Editing a minibinder against an E. coli GTP cyclohydrolase 1 type 2 homolog

The target was the GTP cyclohydrolase 1 type 2 homolog from Escherichia coli O157:H7. The site spanned helices, strands and loops, and offered a mixture of charged side chains, exposed backbone and nonpolar surface.

Target sequence: MKNTELEQLINEKLNSAAISDYAPNGLQVEGKETVQKIVTGVTASQALLDEAVRLGADAVIVHHGYFWKGESPVIRGMKRNRLKTLLANDINLYGWHLPLDAHPELGNNAQLAALLGITVMGEIEPLVPWGELTMPVPGLELASWIEARLGRKPLWCGDTGPEVVQRVAWCTGGGQSFIDSAARFGVDAFITGEVSEQTIHSAREQGLHFYAAGHHATERGGIRALSEWLNENTDLDVTFIDIPNPA

The binder had 67 residues, arranged as an N-terminal loop followed by two helices.

Starting sequence: QRRGRFTPEEKAIRRAIRQLIKEVRAIMREIAEMLENPEKYSKEEIEALYAEARFKQALVFALEELL

In silico complex, binder last:
Amino acid sequence: MKNTELEQLINEKLNSAAISDYAPNGLQVEGKETVQKIVTGVTASQALLDEAVRLGADAVIVHHGYFWKGESPVIRGMKRNRLKTLLANDINLYGWHLPLDAHPELGNNAQLAALLGITVMGEIEPLVPWGELTMPVPGLELASWIEARLGRKPLWCGDTGPEVVQRVAWCTGGGQSFIDSAARFGVDAFITGEVSEQTIHSAREQGLHFYAAGHHATERGGIRALSEWLNENTDLDVTFIDIPNPA
Amino acid sequence: QRRGRFTPEEKAIRRAIRQLIKEVRAIMREIAEMLENPEKYSKEEIEALYAEARFKQALVFALEELL
């Protein structure tokens, strides 16, 4: 497949043109024209790129790429090393950020819902879905379930939460700032990847459960689902690689 | 590391999972509509639908353990 055809295919699948973002979605660093072997991961770290080289990849596809809004355009240090690895090996780098959070089937939010057994009922605001657990449980059991399904123990604040969690809101990654919107909407629990110090006070004072389940752990689902979709719908050889990240 | 392609057996299990998830969603949305008209539906009718959804969701998780 041509590198630009792959960009167009994924842009069409994710409806990328409809979504404003903080980084370029699509082909960020051009490599060889013909793509067959693809490595995917959450973030285009040096470790992921080194694995892509070892596996003879023609392209790398990530959720967290480069060229973020407000980032210095100067290529030094860590960025230089990453770009050198791509360019010296003629490897294409692609990134899809918000389109891969928001997509109703492949997106990180949709994948987290499926993983935890949440039926999506709507959105409180963009990127913040809400829904109902098909199997309502006490807050402690939900924490254990999140650990079992994500492979990572969440930080859990349940001090003032209801005895049973049925209605939940979530935002994968760094969505802790949405806790007040979730509380006003009236959910039993809010699930995201990260936590800030004030988030715990918000949870306690507003009477809901809060779970910080990991930024990395909550954002593996989207890029993994995209990898599976490409393997099932093209002749490409796509391998998802999980580079461990405790955050 | 994640493997690239699914076996035919894995594909069949994944198709069954997707179908069950669709059924759970339909039941949960039906319940939501019934709750908009609480005087038209008994608690027992609503609880029966929740039980069906929970059973199907449990089947999804059981099938996922085969993958």

All structures and binding outcomes here were computed, and none was measured. A script chose the edits, and each candidate was built on and compared with the best design so far, called the baseline. The starting design was the first baseline.

1. The first candidate combined F6Y and Q57Y. F6, in the binder's loop, lay against target E228 and E232, while Q57, in helix 2, rested on target T134. The pair was predicted to diminish binding sharply. The binder could no longer be placed reliably, so there were no trustworthy contacts to show which tyrosine was responsible.

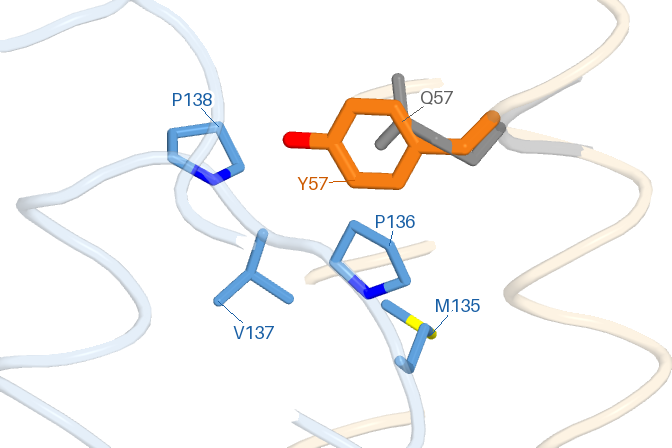
Q57Y is shown near target M135, P136, V137 and P138, with the old binder overlaid on the new pose, the old side chain gray, the new one orange and target residues blue. These views use one predicted model apiece and draw its polar contacts as dashes; some don't hold up in repeat predictions, and the text doesn't count them.

2. Next, F6Y was paired with M28L. F6 had its contacts with the two target glutamates, and M28 reached from helix 1 to target T119. This combination was predicted to be strongly deleterious, and it left the binder's position uncertain. The shared F6Y edit was one suspect, although branched leucine might also have fitted poorly where flexible methionine had been.

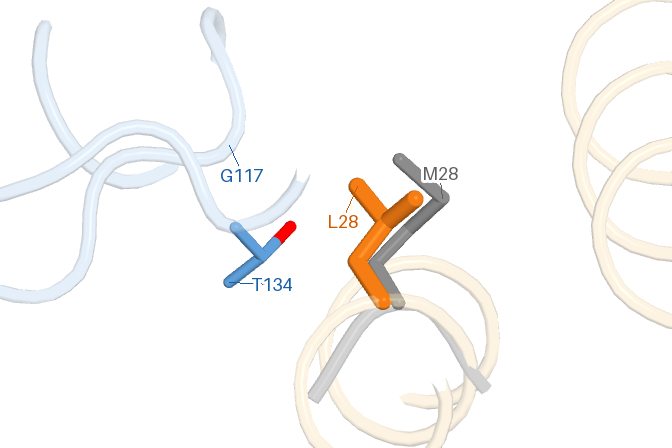
M28L appears with target G117 and T134, the old binder superimposed on the new pose.

3. G4H and F6H put two histidines into the loop. G4 had made a backbone hydrogen bond to target N231, close to where F6 met target E228 and E232. Predicted binding fell steeply, and no dependable complex emerged. The loop may have needed glycine's flexibility, phenylalanine's nonpolar ring, or both.

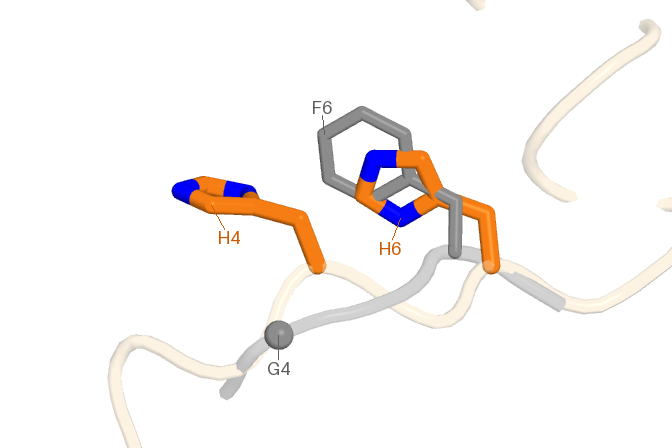
F6H and G4H are shown with the old binder overlaid on the new pose and no target residues drawn.

4. V24I and R25P changed neighbours in helix 1. V24 had only grazed target T119 and T134, while R25 lay against T119. The edits were predicted to be neutral and were not kept. I24 and P25 made much the same contacts as their predecessors. Binder R29 lost its hydrogen bond to the backbone of target V120, A53 gained contact with target T134, and Q57 moved from T134 to target G117. Since proline usually strains a helix, its tolerance suggested that the arginine at position 25 had contributed little.

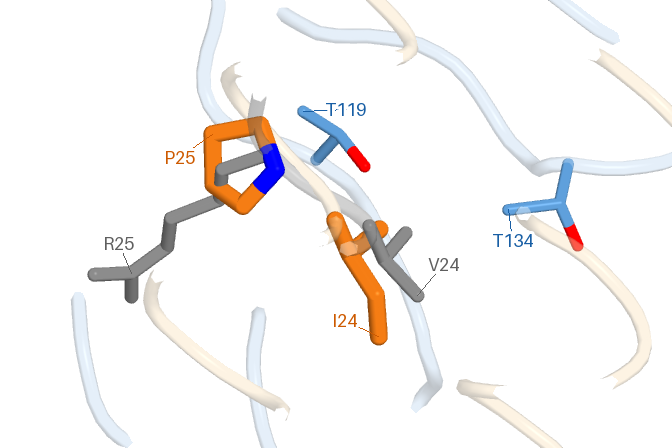
V24I and R25P are shown beside target T119 and T134.

5. M28A and F61Q altered one residue in each helix. M28 had touched target T119, and F61 had sat against target W145 and R149. The result was predicted to be highly deleterious, with no reliable placement of the binder. Both edits removed nonpolar surface, a plausible cause, but their effects could not be separated.

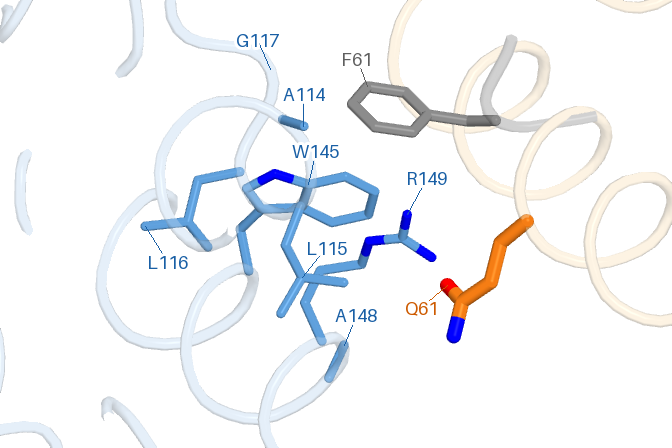
F61Q is shown with target A114, L115, L116, G117, W145, A148 and R149.

6. This candidate carried R5S and F6K. R5 had hydrogen-bonded to the backbone of target N231 and T234, while F6 covered target E228 and E232. Together the edits were predicted to diminish binding greatly, and the model gave no convincing arrangement. Lysine might seem a natural partner for glutamates, but it lacks a flat packing face, and serine was probably too short to replace arginine's hydrogen bonds.

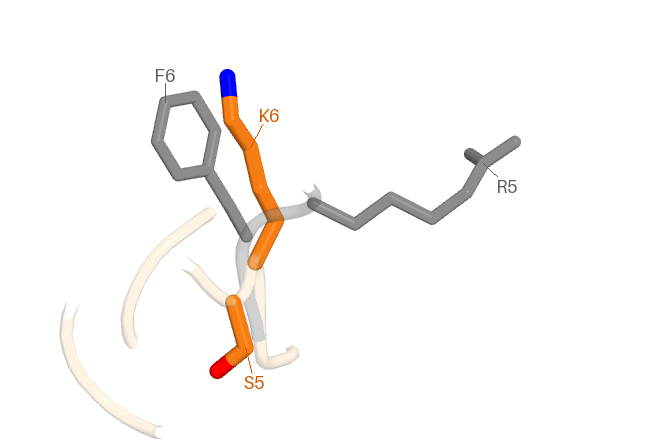
R5S and F6K appear without target residues, the old binder laid over the new pose.

7. F6Y was then combined with R54Y. F6 had lain on target E228 and E232, and binder R54, in helix 2, on target T134 and M135. The prediction was that this was probably deleterious. Y6 packed against E228 and hydrogen-bonded to it but lost E232, while Y54 kept only M135. At the binder's tip, Q1 gained a backbone hydrogen bond with target D242, and R2 met target L55 and approached the target's own positively charged R54. Reduced packing and charge repulsion may have outweighed the new bonds.

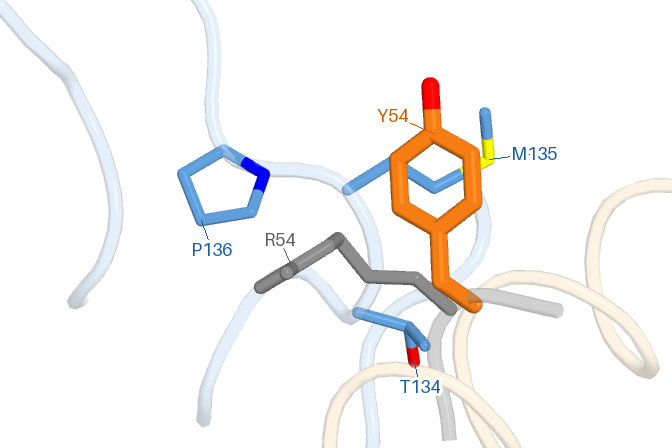
R54Y is shown next to target T134, M135 and P136.

8. G4Q and E64Q introduced glutamine near both ends of the chain. The backbone of G4 had bonded to target N231, and E64 had formed a salt bridge with target R149. A large loss of binding was predicted, and the complex was too uncertain to interpret. Neutral glutamine could not preserve a salt bridge and might also have restricted the loop at position 4, so either edit could have mattered.

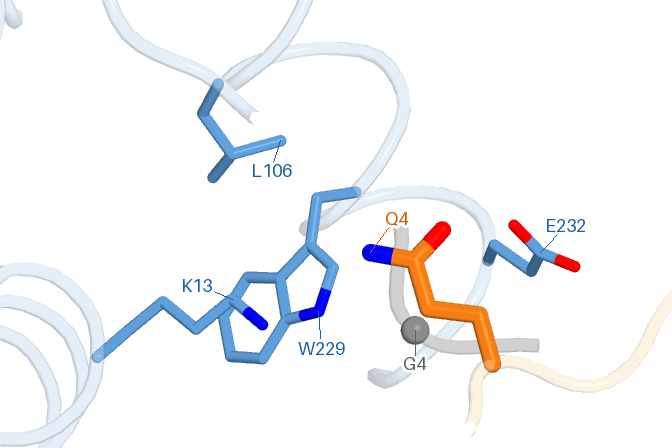
G4Q is shown with target K13, L106, W229 and E232, the old binder overlaid on the new pose.

9. M28H and R54Q addressed adjoining parts of the site, where M28 met target T119 and binder R54 met target T134 and M135. They were predicted to be severely deleterious. No binding arrangement could be trusted, though one reasonable inference was that this surface suited the long, flexible side chains both edits had removed.

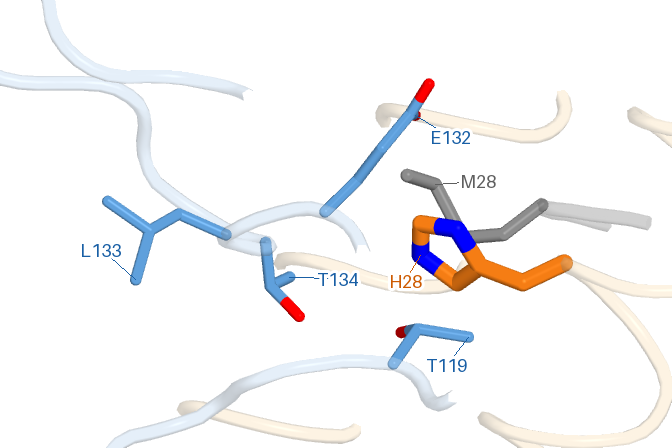
M28H appears alongside target T119, E132, L133 and T134.

10. R25A and A32E both fell in helix 1. R25 had leaned on target T119, whereas A32 had no consistent partner on the target. The candidate was predicted to diminish binding markedly, and its position on the target was unresolved. The edits made the helix more negative, but no contacts were available to explain the result.

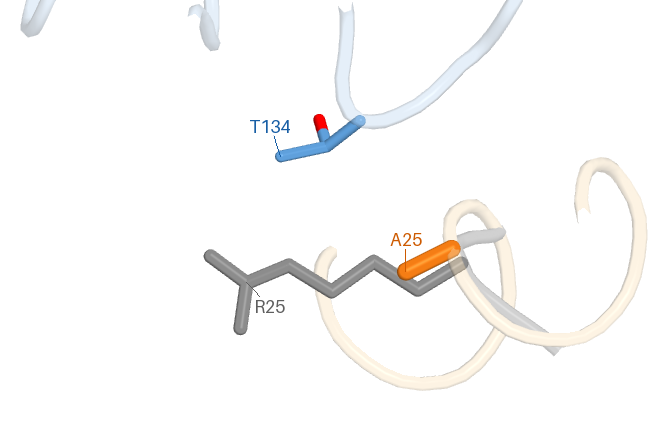
R25A is shown with target T134, the old binder superimposed on the new pose.

11. R2Q and R3H replaced two arginines near the N-terminus. R2 had packed against target F240 and shared a backbone hydrogen bond with it, while lying near target R224. R3 had made no lasting contact. The pair was predicted to boost binding greatly and became the new baseline. Q2 only brushed target T239 and F240, and H3 lightly touched target N231, V238 and T239. Elsewhere, R29 gained packing on target M121, and Q57 shifted from target T134 to G117. With such light contacts at the edited positions, relief of repulsion from R224 was a likely explanation, although neither edit was tested alone.

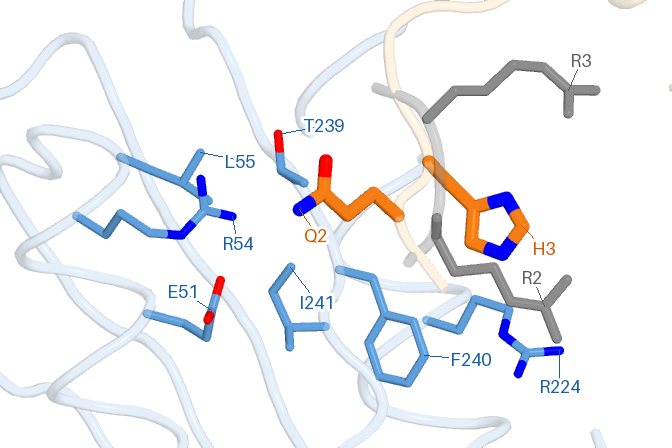
R2Q and R3H are shown with target E51, R54, L55, R224, T239, F240 and I241.

12. I21R and R25A moved an arginine one turn along helix 1. I21 had no regular contact with the target, and R25 rested on target T119. The change was predicted to be beneficial, and both edits joined the baseline. R21 just reached target A114, A25 kept a faint contact with T119, and Q57 returned from target G117 to T134. These small changes did not clearly explain the gain. The result did cast suspicion on A32E in candidate 10, although that comparison involved a different baseline.

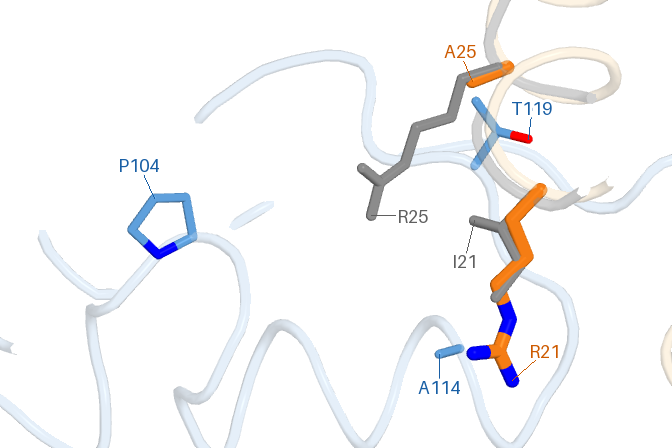
R25A and I21R appear near target P104, A114 and T119.

13. G4L and F6H came next. In this baseline, G4 skimmed target N231 and V238, while F6 lay on target E228 and E232 and made a backbone hydrogen bond to E232. The edits were predicted to diminish binding. L4 packed against target S227 and E228, and H6 retained both glutamate contacts and hydrogen-bonded to E232. Other contacts appeared, including a hydrogen bond from Q2 to target R224. However, R5 lost its bonds to the backbone of target N231 and T234 and its salt bridge with target D235. Disturbing that neighbour probably cost more than the new contacts supplied.

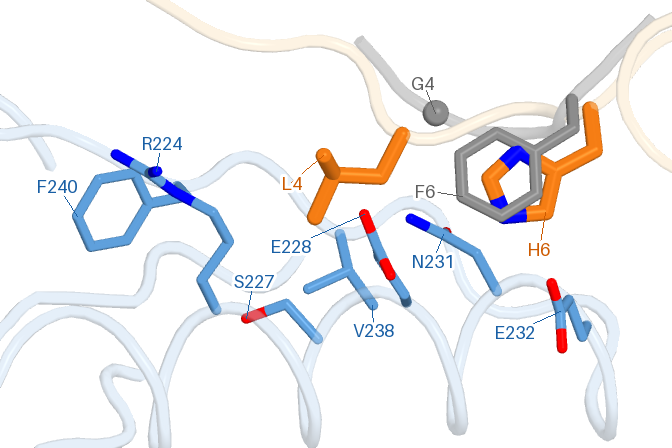
G4L and F6H are shown among target R224, S227, E228, N231, E232, V238 and F240.

14. This candidate combined R5L and Y50Q. R5 had engaged target N231, T234 and D235, while Y50, in helix 2, made only glancing contact with target E132, T134 and Q166. The pair was predicted to be deleterious. The binder shifted, leaving L5 against target D237 and Q50 without a steady partner. H3 picked up target E232 and N233, but F6 lost its backbone bond to E232, binder K11 lost its salt bridge to the same residue, and R29 left target M121. Leucine's side chain cannot form hydrogen bonds, so the loop may have lost an anchor, though Y50Q could also have contributed.

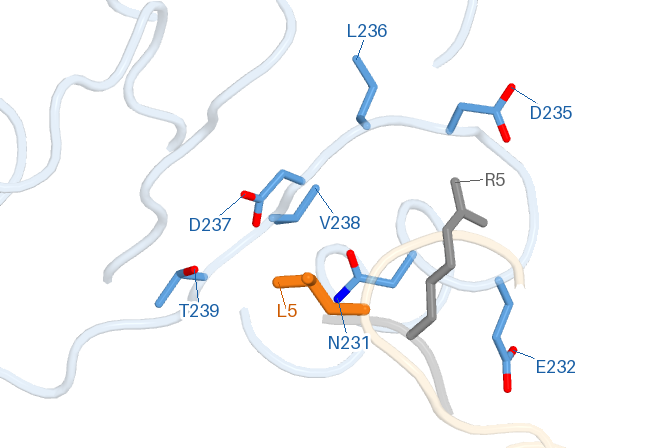
R5L is shown with target N231, E232 and the stretch from D235 to T239.

15. Q1W and K11H edited the binder's tip and helix 1. Q1 had lightly touched target F240 and I241, and K11 had paired with target E232. Binding was predicted to drop sharply, and the binder had no well-defined position. Histidine, being shorter than lysine and mostly uncharged, was unlikely to sustain the salt bridge, but the bulky tryptophan remained another possible cause.

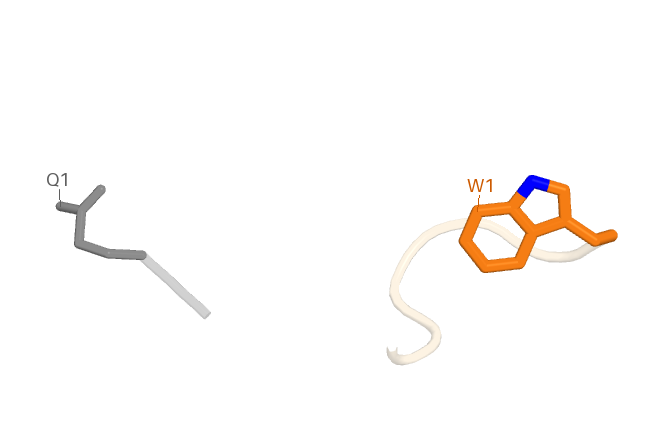
Q1W is shown with the old binder overlaid on the new pose and no target residues drawn.

16. K11R was paired with E65Y. K11 had its salt bridge with target E232, and E65, near the end of helix 2, grazed target R149. The outcome was predicted to be slightly deleterious. R11 kept the bridge and added packing on E232, while Y65 made no consistent contact. R5 traded its salt bridge with target D235 for packing and a bond to that residue's backbone, binder R54 lost target M135, and Q1 bonded to the backbone of target D242. Keeping a positive charge at position 11 may have limited the cost.

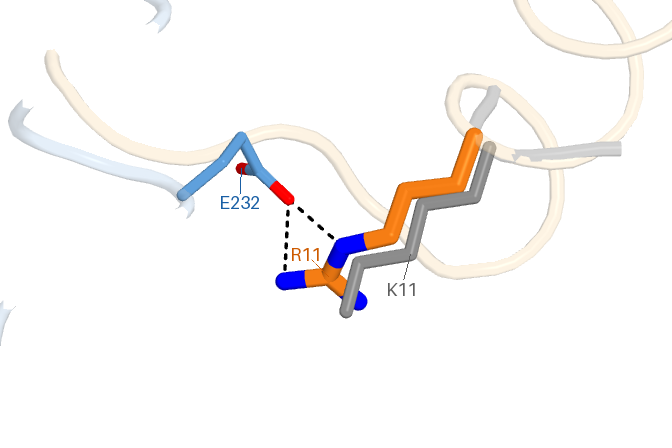
K11R appears beside target E232.

17. R5A and M28Q changed the loop and helix 1 together. R5 had held target N231, T234 and D235, and M28 now lay across target T119 and T134. The candidate was predicted to be strongly deleterious and yielded no credible complex. Alanine removed the arginine's polar group, and glutamine put an amide into a packing position. Either loss fitted the earlier results at these sites.

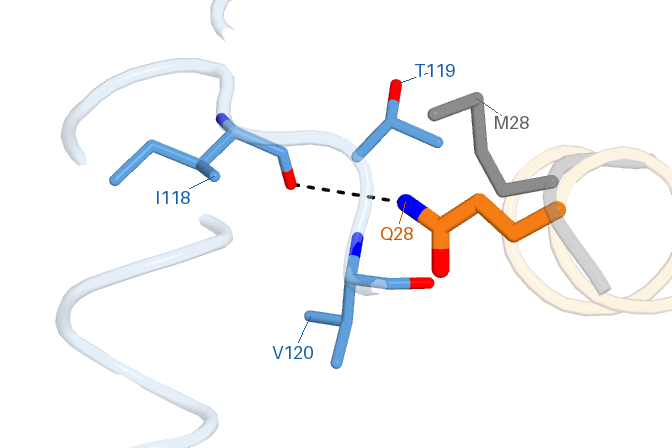
M28Q is shown with target I118, T119 and V120, the old binder laid over the new pose.

18. Q2S and R5K both lay in the loop. Q2 had shared a backbone hydrogen bond with target F240, and R5 had its contacts with target N231, T234 and D235. The effect was predicted to be neutral, so the baseline stayed. S2 kept the bond to F240, and K5 kept the bonds to the backbone of N231 and T234, though not the packing on N231 or the D235 salt bridge. H3 gained hydrogen bonds to target D237 and T239. Lysine, also long and positive, apparently did much of arginine's work, perhaps helped by the new H3 contacts.

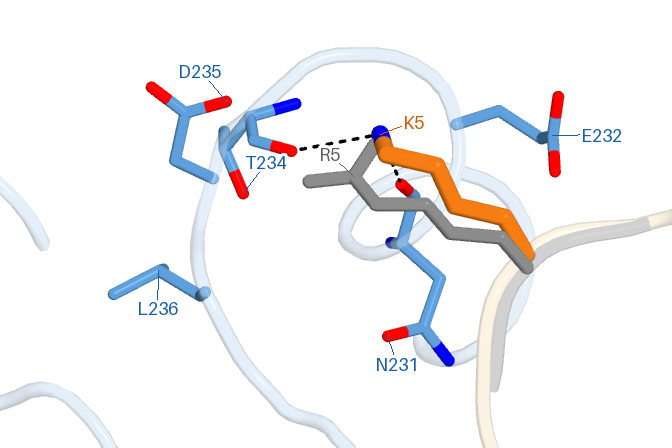
R5K is shown near target N231, E232, T234, D235 and L236.

19. Q2S was also tried with L35K. Q2 had its backbone bond to target F240, and L35, in helix 1, had no persistent target contact. These edits were predicted to boost binding slightly and were carried forward. S2 only brushed target V238 and T239, and K35 found no steady partner, so the contacts left the small gain unexplained.

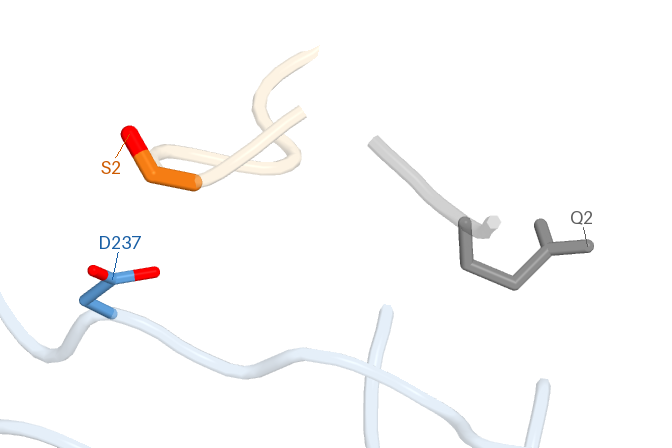
Q2S appears with target D237, the old binder superimposed on the new pose.

Candidate 19 was the best design overall. It differed from the start by R2S, R3H, I21R, R25A and L35K, had a confidently modelled interface, and was predicted to bind far better than the starting design.

Final sequence: QSHGRFTPEEKAIRRAIRQLRKEVAAIMREIAEMKENPEKYSKEEIEALYAEARFKQALVFALEELL

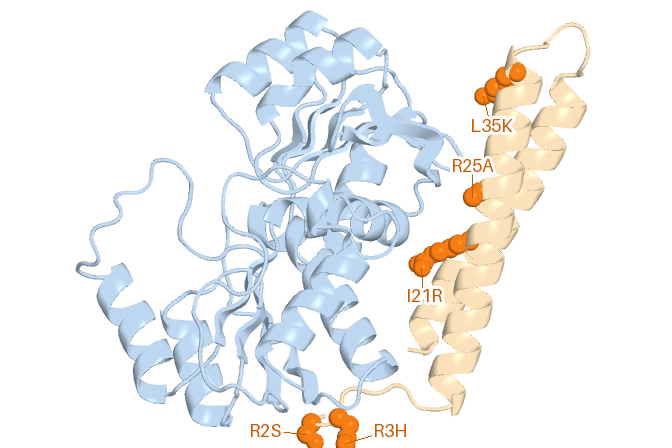
The whole final complex is shown with the target pale blue, the binder pale orange and the side chains that differ from the start as orange spheres.

Taken together, the predictions favored a binder whose loop and early first helix gripped the acidic stretch from target E228 to D235. Position 5 suited a long, positive side chain that could reach the backbone of target N231 and T234, with arginine also pairing with D235. Position 6 suited phenylalanine, lying against target E228 and E232, while binder R14 and K11 formed salt bridges with those same glutamates.

Along the helices, the favored design kept methionine at position 28 against target T119, E132 and T134, with R29 on target M121. Binder A53, R54 and Q57 gathered around target T134, R54 also reached target M135, and Y50 hydrogen-bonded to target E132. The aromatic ring of F61 met target G117, W145 and R149, and acidic E64 paired with R149.

Because edits always came in pairs, the preferences of individual positions remained inferences. Still, the predictions favored leaving binder G4, F6 and M28 alone, and avoiding short or nonpolar residues at position 5. Candidates that removed the ring at position 61 or the charge at 11 or 64 also fared poorly. The room for predicted improvement lay at the margins of the interface, above all in replacing the arginines at positions 2 and 3, where the binder passed close to target R224.